# Editing a minibinder against a polyketide cyclase

The starting design was a helical minibinder of 91 residues, set against a polyketide cyclase from Pseudomonadota, or possibly one domain of it.

Target sequence: MEHVRHISVFIARASDDVYEFAADPRNLPLWAAGLARSEVRQQGGAWIADAPFGQVTIRFAARNALGVLDHEVELASGLTVHNPMRVMPYGEGSEFVFSLFRQPGMTDEQFEADALAVEADLQRLKSLLGTATG

Starting design: SELKERLRRKLRRILAAGLPFRLFPRSVAERAEERLLDALDILESEGDVERVKEIAREVFEEMGREYGLDVGKAIEEFAEDVREEWREARR

This is the structural model for those sequences.
Amino acid sequence: MEHVRHISVFIARASDDVYEFAADPRNLPLWAAGLARSEVRQQGGAWIADAPFGQVTIRFAARNALGVLDHEVELASGLTVHNPMRVMPYGEGSEFVFSLFRQPGMTDEQFEADALAVEADLQRLKSLLGTATG
Amino acid sequence: SELKERLRRKLRRILAAGLPFRLFPRSVAERAEERLLDALDILESEGDVERVKEIAREVFEEMGREYGLDVGKAIEEFAEDVREEWREARR
């Protein structure tokens, strides 16, 4: 049984630029499918989005120099999902990693579906930030 | 059809908002997708956008009742997608 999958993409953009984009929760609707067409608004030290199936609260790790983009998503039910995420420099670009942890009771089919959704989100992020530097 | 495929992708993105959080089983998302894609045959054969939107509301509201979800945003997003794709298909 697979417990975790580290899903990554290479982004043809400097890691500081990728960090600044991904660390801003208002940018999540641009690449995270579950928040597409949602408005993200600030409330204290957290961010609120009205997602298709209810309101969520988003909290990022404190700003840091290590490329750490870990965040928590709290659902209206009180359930919290932890999303470990990090960007690292590599050559002139960046490696961007999302660690997908298997939740209790998740079938192999459900885990694979989640992994495909994460892969699609990371490919969207890559497409948004990848630039042809002439 | 090209219309159904584009709407299928957009519907999957809406349903994906609930799957990582386990708001409903994947089988429920798959069944909702099937029902709505079948309804799109009505759109293609009759041009009845409002009937398709009505069916979509019914499908999402069933999910909302069964799983305790606020489905209003999902309903709005899919209805807009149907209107946009139908308008583009009629060009």

The binder gathered I14, A17, F24, F60, M63, V71 and A74 around F53, an aromatic residue in a target loop. Binder F21 rested on the target's strand residues V73 and L75, while R22 and D81 formed salt bridges with target D114 and R37, respectively.

Every structure and binding outcome here was computed, not measured. Each trial edited the best design so far, called the template. Residues belong to the binder unless marked as the target's.

## Trial 1: F60Y

F60Y, in helix 3, was predicted to impair binding greatly. F60 had packed against target F53, and the variant could not be placed reliably. The added hydroxyl may be costly in such a greasy pocket.

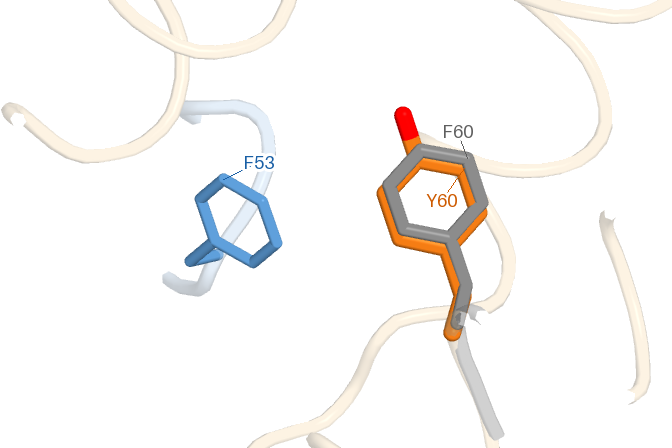
F60Y overlaid on the earlier pose beside target F53, with the old side chain gray, the new one orange and the target blue. These views use one predicted model apiece and draw its polar contacts as dashes; the text follows the consensus of the predictions, so the two can differ.

## Trial 2: I14W and K73I

With I14W in helix 1 and K73I in helix 4, predicted affinity was far lower. I14 had touched target F53, and K73 target A51 and P52. No dependable pose emerged. Tryptophan may have crowded the pocket, but either edit could be responsible.

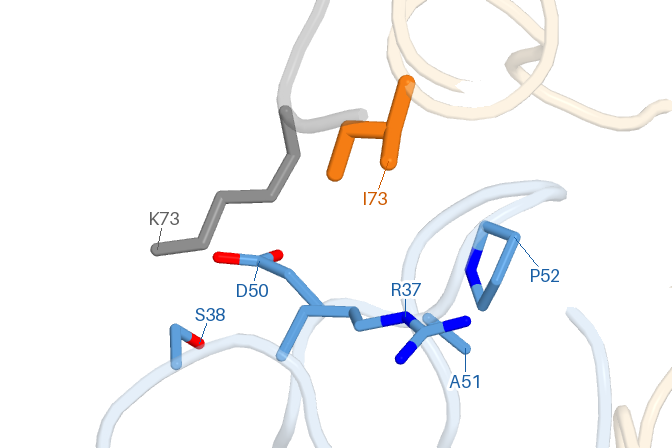
K73I with target R37, A51 and P52.

## Trial 3: P20R

P20R, in helix 1, was predicted to improve binding. Proline had only grazed target D114, whereas arginine hydrogen-bonded to target N83. Its long side chain probably reached polar groups that proline could not. The edit entered the template.

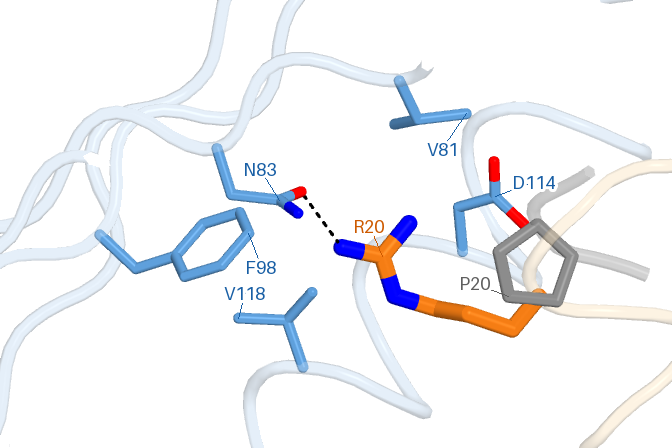
P20R with target N83, F98 and D114.

## Trial 4: K73G

After K73G, the modelled interaction got weaker. The template's lysine lay against target A51 and P52 and hydrogen-bonded to the backbone of target R37. Glycine kept only glancing contact, and a new contact between D70 and target G54 apparently did not compensate.

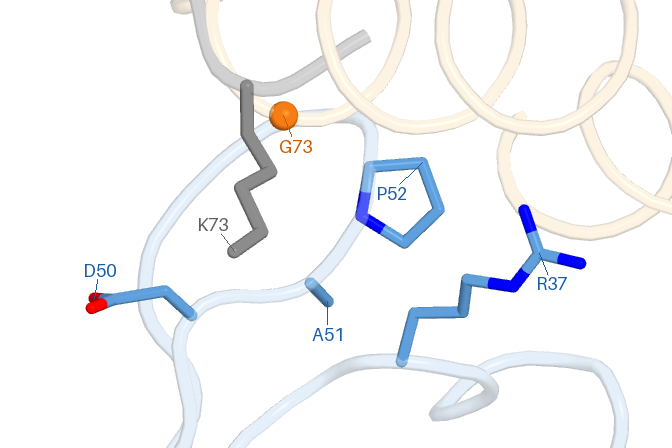
K73G beside target R37, A51 and P52.

## Trial 5: F21W and A74G

Together, F21W in helix 1 and A74G in helix 4 left predicted affinity about the same. Tryptophan kept target V73, L75 and V81 and added target L35 and V56. Glycine preserved the backbone hydrogen bond to target P52 but gave up alanine's packing on that loop. A gain and a loss may have cancelled, and neither edit was kept.

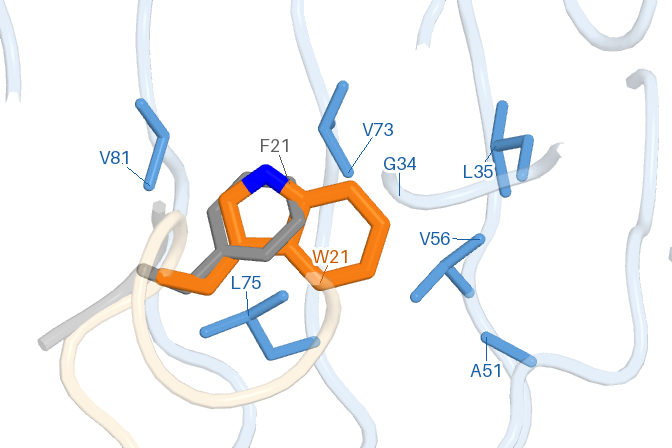
F21W among target L35, V56, V73, L75 and V81.

## Trial 6: K73N

The K73N variant was expected to be a weaker binder. Asparagine hydrogen-bonded to the target backbone at A51 instead of R37, and E77 lost its packing on target R37. As with glycine, the result suggests that lysine's length or charge was useful here.

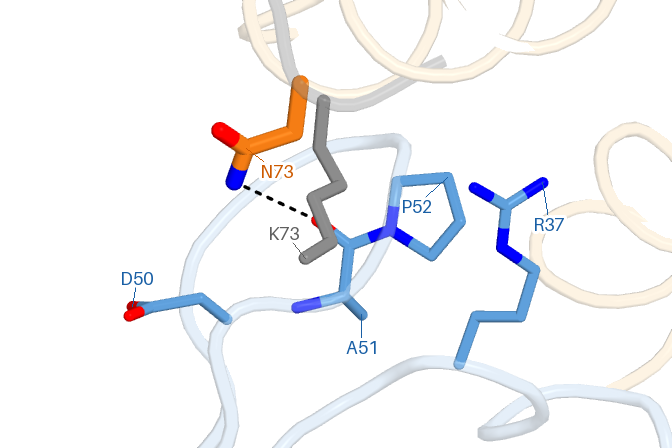
K73N with target R37, A51 and P52.

## Trial 7: D70M and A74M

With D70M, in a loop, and A74M, the modelled interface deteriorated sharply. The original residues had made backbone hydrogen bonds to target G54 and P52, respectively, and the variant had no reliable placement. Methionine may be too large where A74 approaches the target so closely, though neither edit was tested alone.

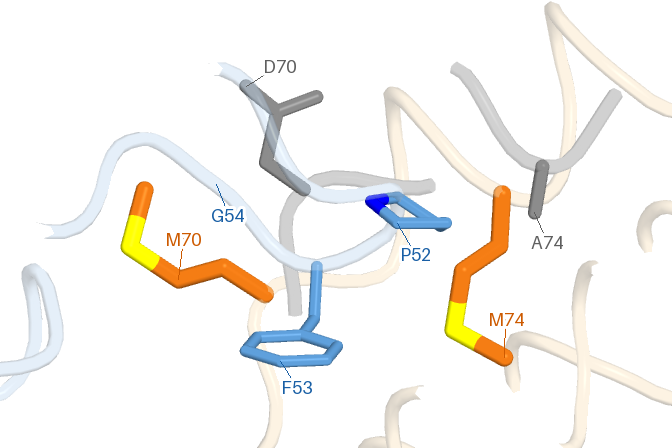
A74M and D70M along target P52, F53 and G54.

## Trial 8: L19Y and K73W

Pairing L19Y in helix 1 with K73W was predicted to impair binding severely. L19 had merely brushed target D114, while K73 had engaged target R37, A51 and P52. Both replacements added aromatic bulk, but without a trustworthy pose the cause remained unclear.

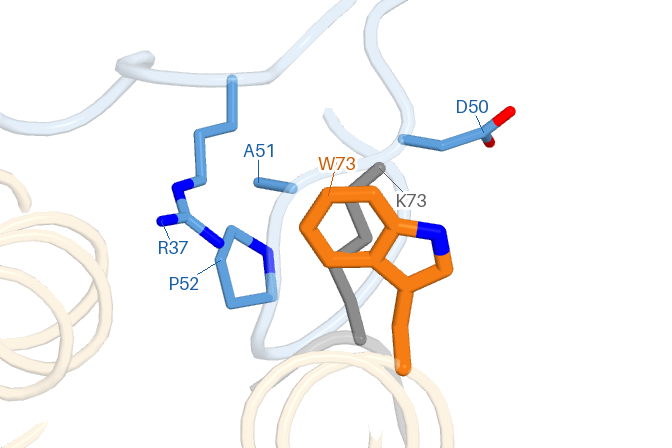
K73W near target R37, D50, A51 and P52.

## Trial 9: E77M

With E77M, in helix 4, the modelled interface improved greatly. Glutamate had contacted target R37, and methionine packed against both target R37 and P52. A flexible, nonpolar chain plausibly suits the surface formed by a proline ring and an arginine's hydrocarbon stem.

Elsewhere, R20 and F21 gained contact with target G34 and R22 formed a salt bridge with target D114, although K73 lost its hydrogen bond. E77M was carried forward.

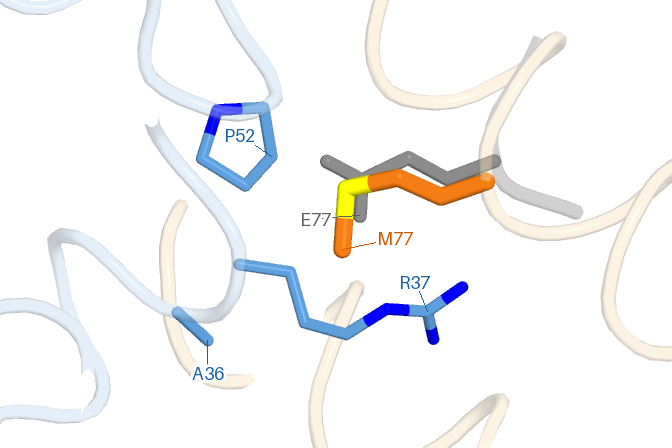
E77M with target A36, R37 and P52.

## Trial 10: F21Y

F21Y made predicted affinity much lower. The ring still met target V73 and L75, but traded target G34 for target V81 as the binder shifted. Since the larger tryptophan had been tolerated alongside A74G, a hydroxyl on this hydrophobic patch seems a likelier problem than size.

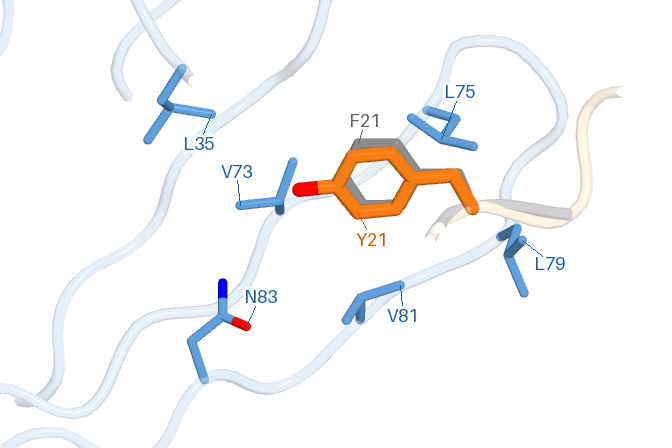
F21Y near target V73, L75 and V81, with the old binder overlaid on the new pose.

## Trial 11: S27E and K73N

When S27E in helix 2 accompanied K73N, the modelled interaction got far weaker. Position 27 had no consistent target contact either way, and asparagine again bonded to the backbone of target A51. The binder moved, taking A17 and R20 off target G34. K73N had already been unfavorable alone, but the share due to S27E is unknown.

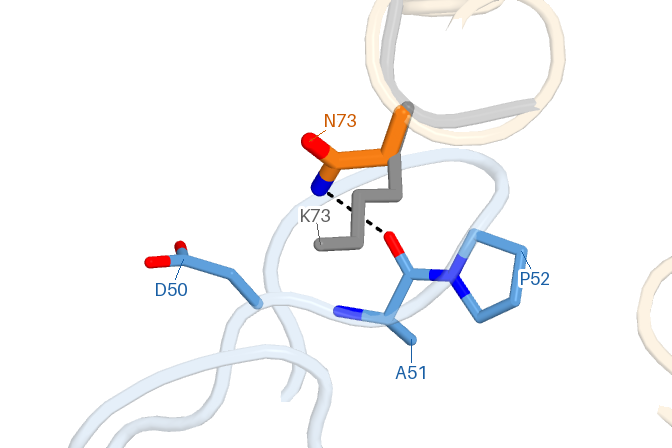
K73N near target D50, A51 and P52, with the old binder overlaid on the new pose.

## Trial 12: A17Q and L40V

A17Q in helix 1 and L40V in helix 2 gave a design expected to be a stronger binder. Alanine had touched target G34 and P52. Glutamine lay along target A51, P52 and F53 and hydrogen-bonded to the backbone of target F53 and G54, as an amide is well suited to do.

Position 40 made no lasting target contact, so glutamine is the more visible explanation, but the pair was never separated. Both joined the template.

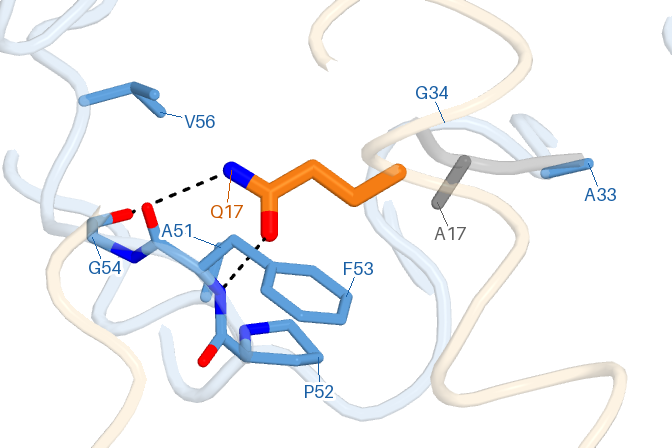
A17Q with target A51, P52, F53 and G54.

## Trial 13: R22T and K73W

The loop edit R22T, combined with K73W, was predicted to impair binding heavily. Threonine lost arginine's salt bridge to target D114 and its hydrogen bond to the backbone of target Q110. In a shifted pose, tryptophan spread over target R37, S38, D50, A51 and P52. That broader contact either failed to repay the loss or helped displace the binder.

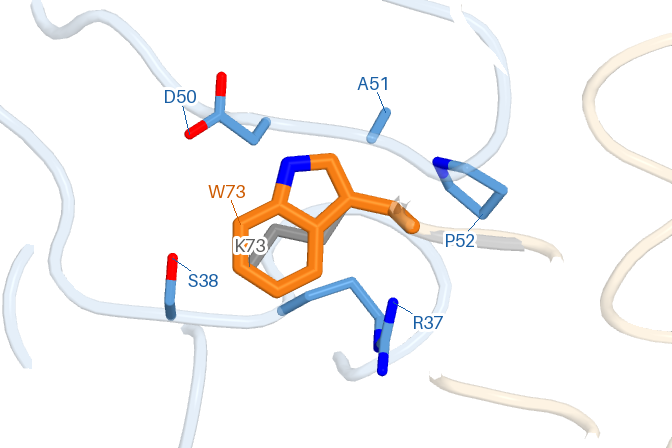
K73W near target R37, S38, D50 and P52, with the old binder overlaid on the new pose.

## Trial 14: R20L

With R20L, the modelled interface deteriorated markedly. By now arginine packed on target G34 and formed a salt bridge with target D114, whereas leucine only skimmed the surface. Like the original proline, it presumably lacked the reach and charge this site favors.

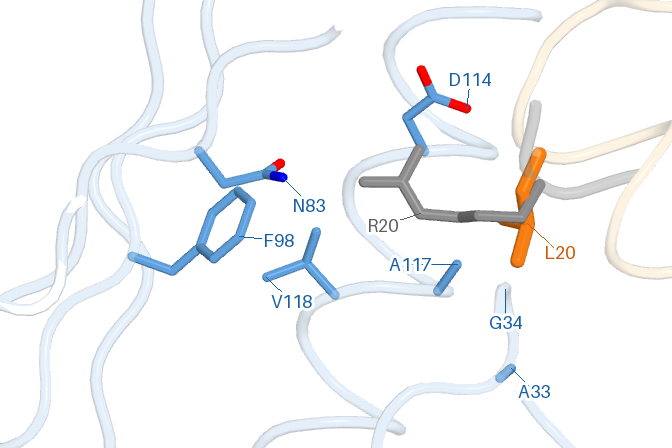
R20L with target A33, G34, D114 and A117.

## Trial 15: I14A and A74D

After I14A and A74D, predicted affinity was far lower. Shortening I14 removed its contact with target F53. Aspartate bonded to the backbone of target F53, but the backbone hydrogen bond to target P52 disappeared. Both thinning the hydrophobic pocket and placing a charge at its edge could have contributed.

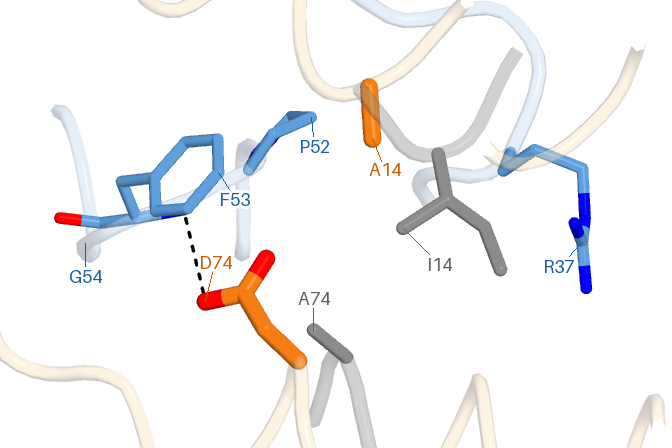
A74D and I14A around target P52 and F53.

## Trial 16: D81N

D81N, in helix 4, made the modelled interaction much weaker. The salt bridge to target R37 became an ordinary hydrogen bond. Aspartate and asparagine are nearly the same size, which points to the negative charge as the important feature.

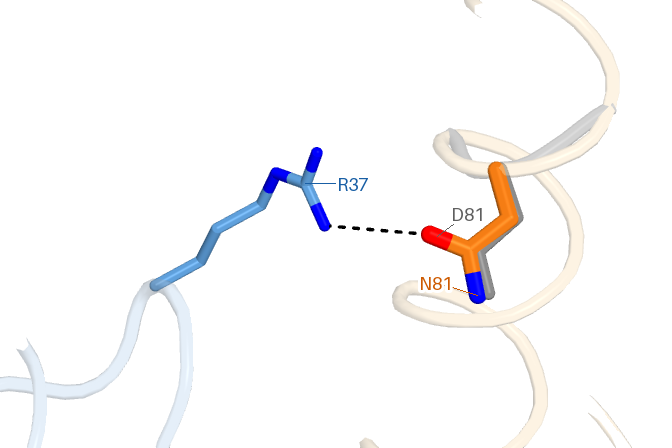
D81N beside target R37, with the old binder overlaid on the new pose.

## Trial 17: R13I

R13I, in helix 1, was expected to yield a far weaker binder. Arginine had rested on target A36 and R37, while isoleucine met target A117 in a shifted pose. The long side chain may have helped hold helix 1 in place, despite lying against another arginine.

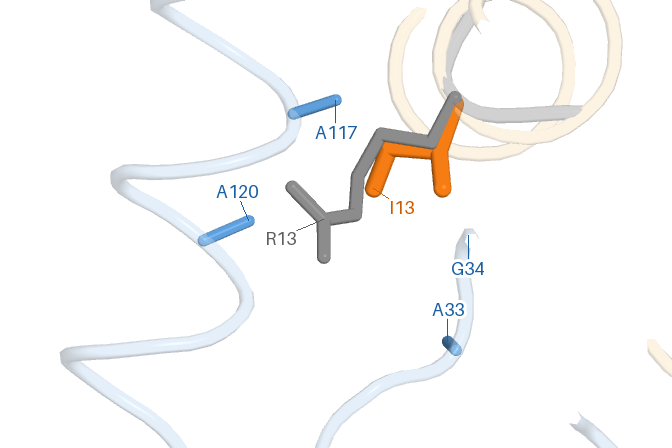
R13I near target A33, G34 and A117, with the old binder overlaid on the new pose.

## Trial 18: R20L and A74W

Combining R20L with A74W was predicted to impair binding greatly. Leucine again gave up the salt bridge to target D114. Tryptophan touched target F53 but lost the backbone bond to target P52, and I14 came away from both. Crowding is plausible, although R20L alone had already caused a large predicted loss.

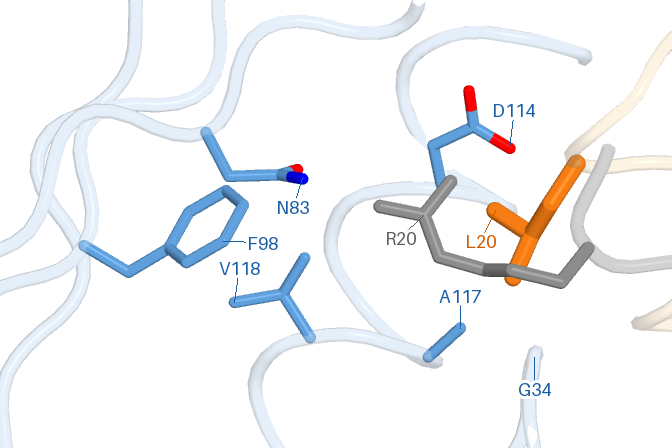
R20L near target G34, N83 and D114.

## The final design

The best design carried A17Q, P20R, L40V and E77M. Its interface was modelled with confidence, and its predicted affinity was far higher than that of the start.

Final sequence: SELKERLRRKLRRILAQGLRFRLFPRSVAERAEERLLDAVDILESEGDVERVKEIAREVFEEMGREYGLDVGKAIEMFAEDVREEWREARR

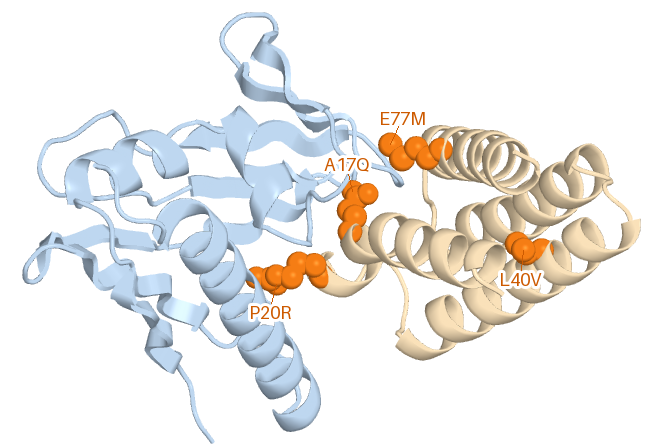
The final complex, with the target pale blue, the binder pale orange and the side chains changed from the start as orange spheres.

## What this target wants

The predictions favor a hydrophobic pocket around target F53, built from I14, L15, F24, F60, M63, V71 and A74. Position 74 appears best kept small, with its backbone bonded to target P52. Along the same target loop, they favor methionine at 77, lysine at 73 and glutamine at 17, the last tested only with L40V. A nonpolar aromatic ring at 21 suits the patch at target V73 and L75.

Around that core, the models favor arginines at 20 and 22 facing target D114, aspartate at 81 facing target R37, and arginine at 13 along target A36 and R37. They argue against adding hydroxyls at 21 or 60, replacing those charged side chains with neutral ones, or shortening K73. On the less certain evidence of paired edits, they also discourage resizing I14, putting tryptophan at 73, and adding bulk or charge at 74.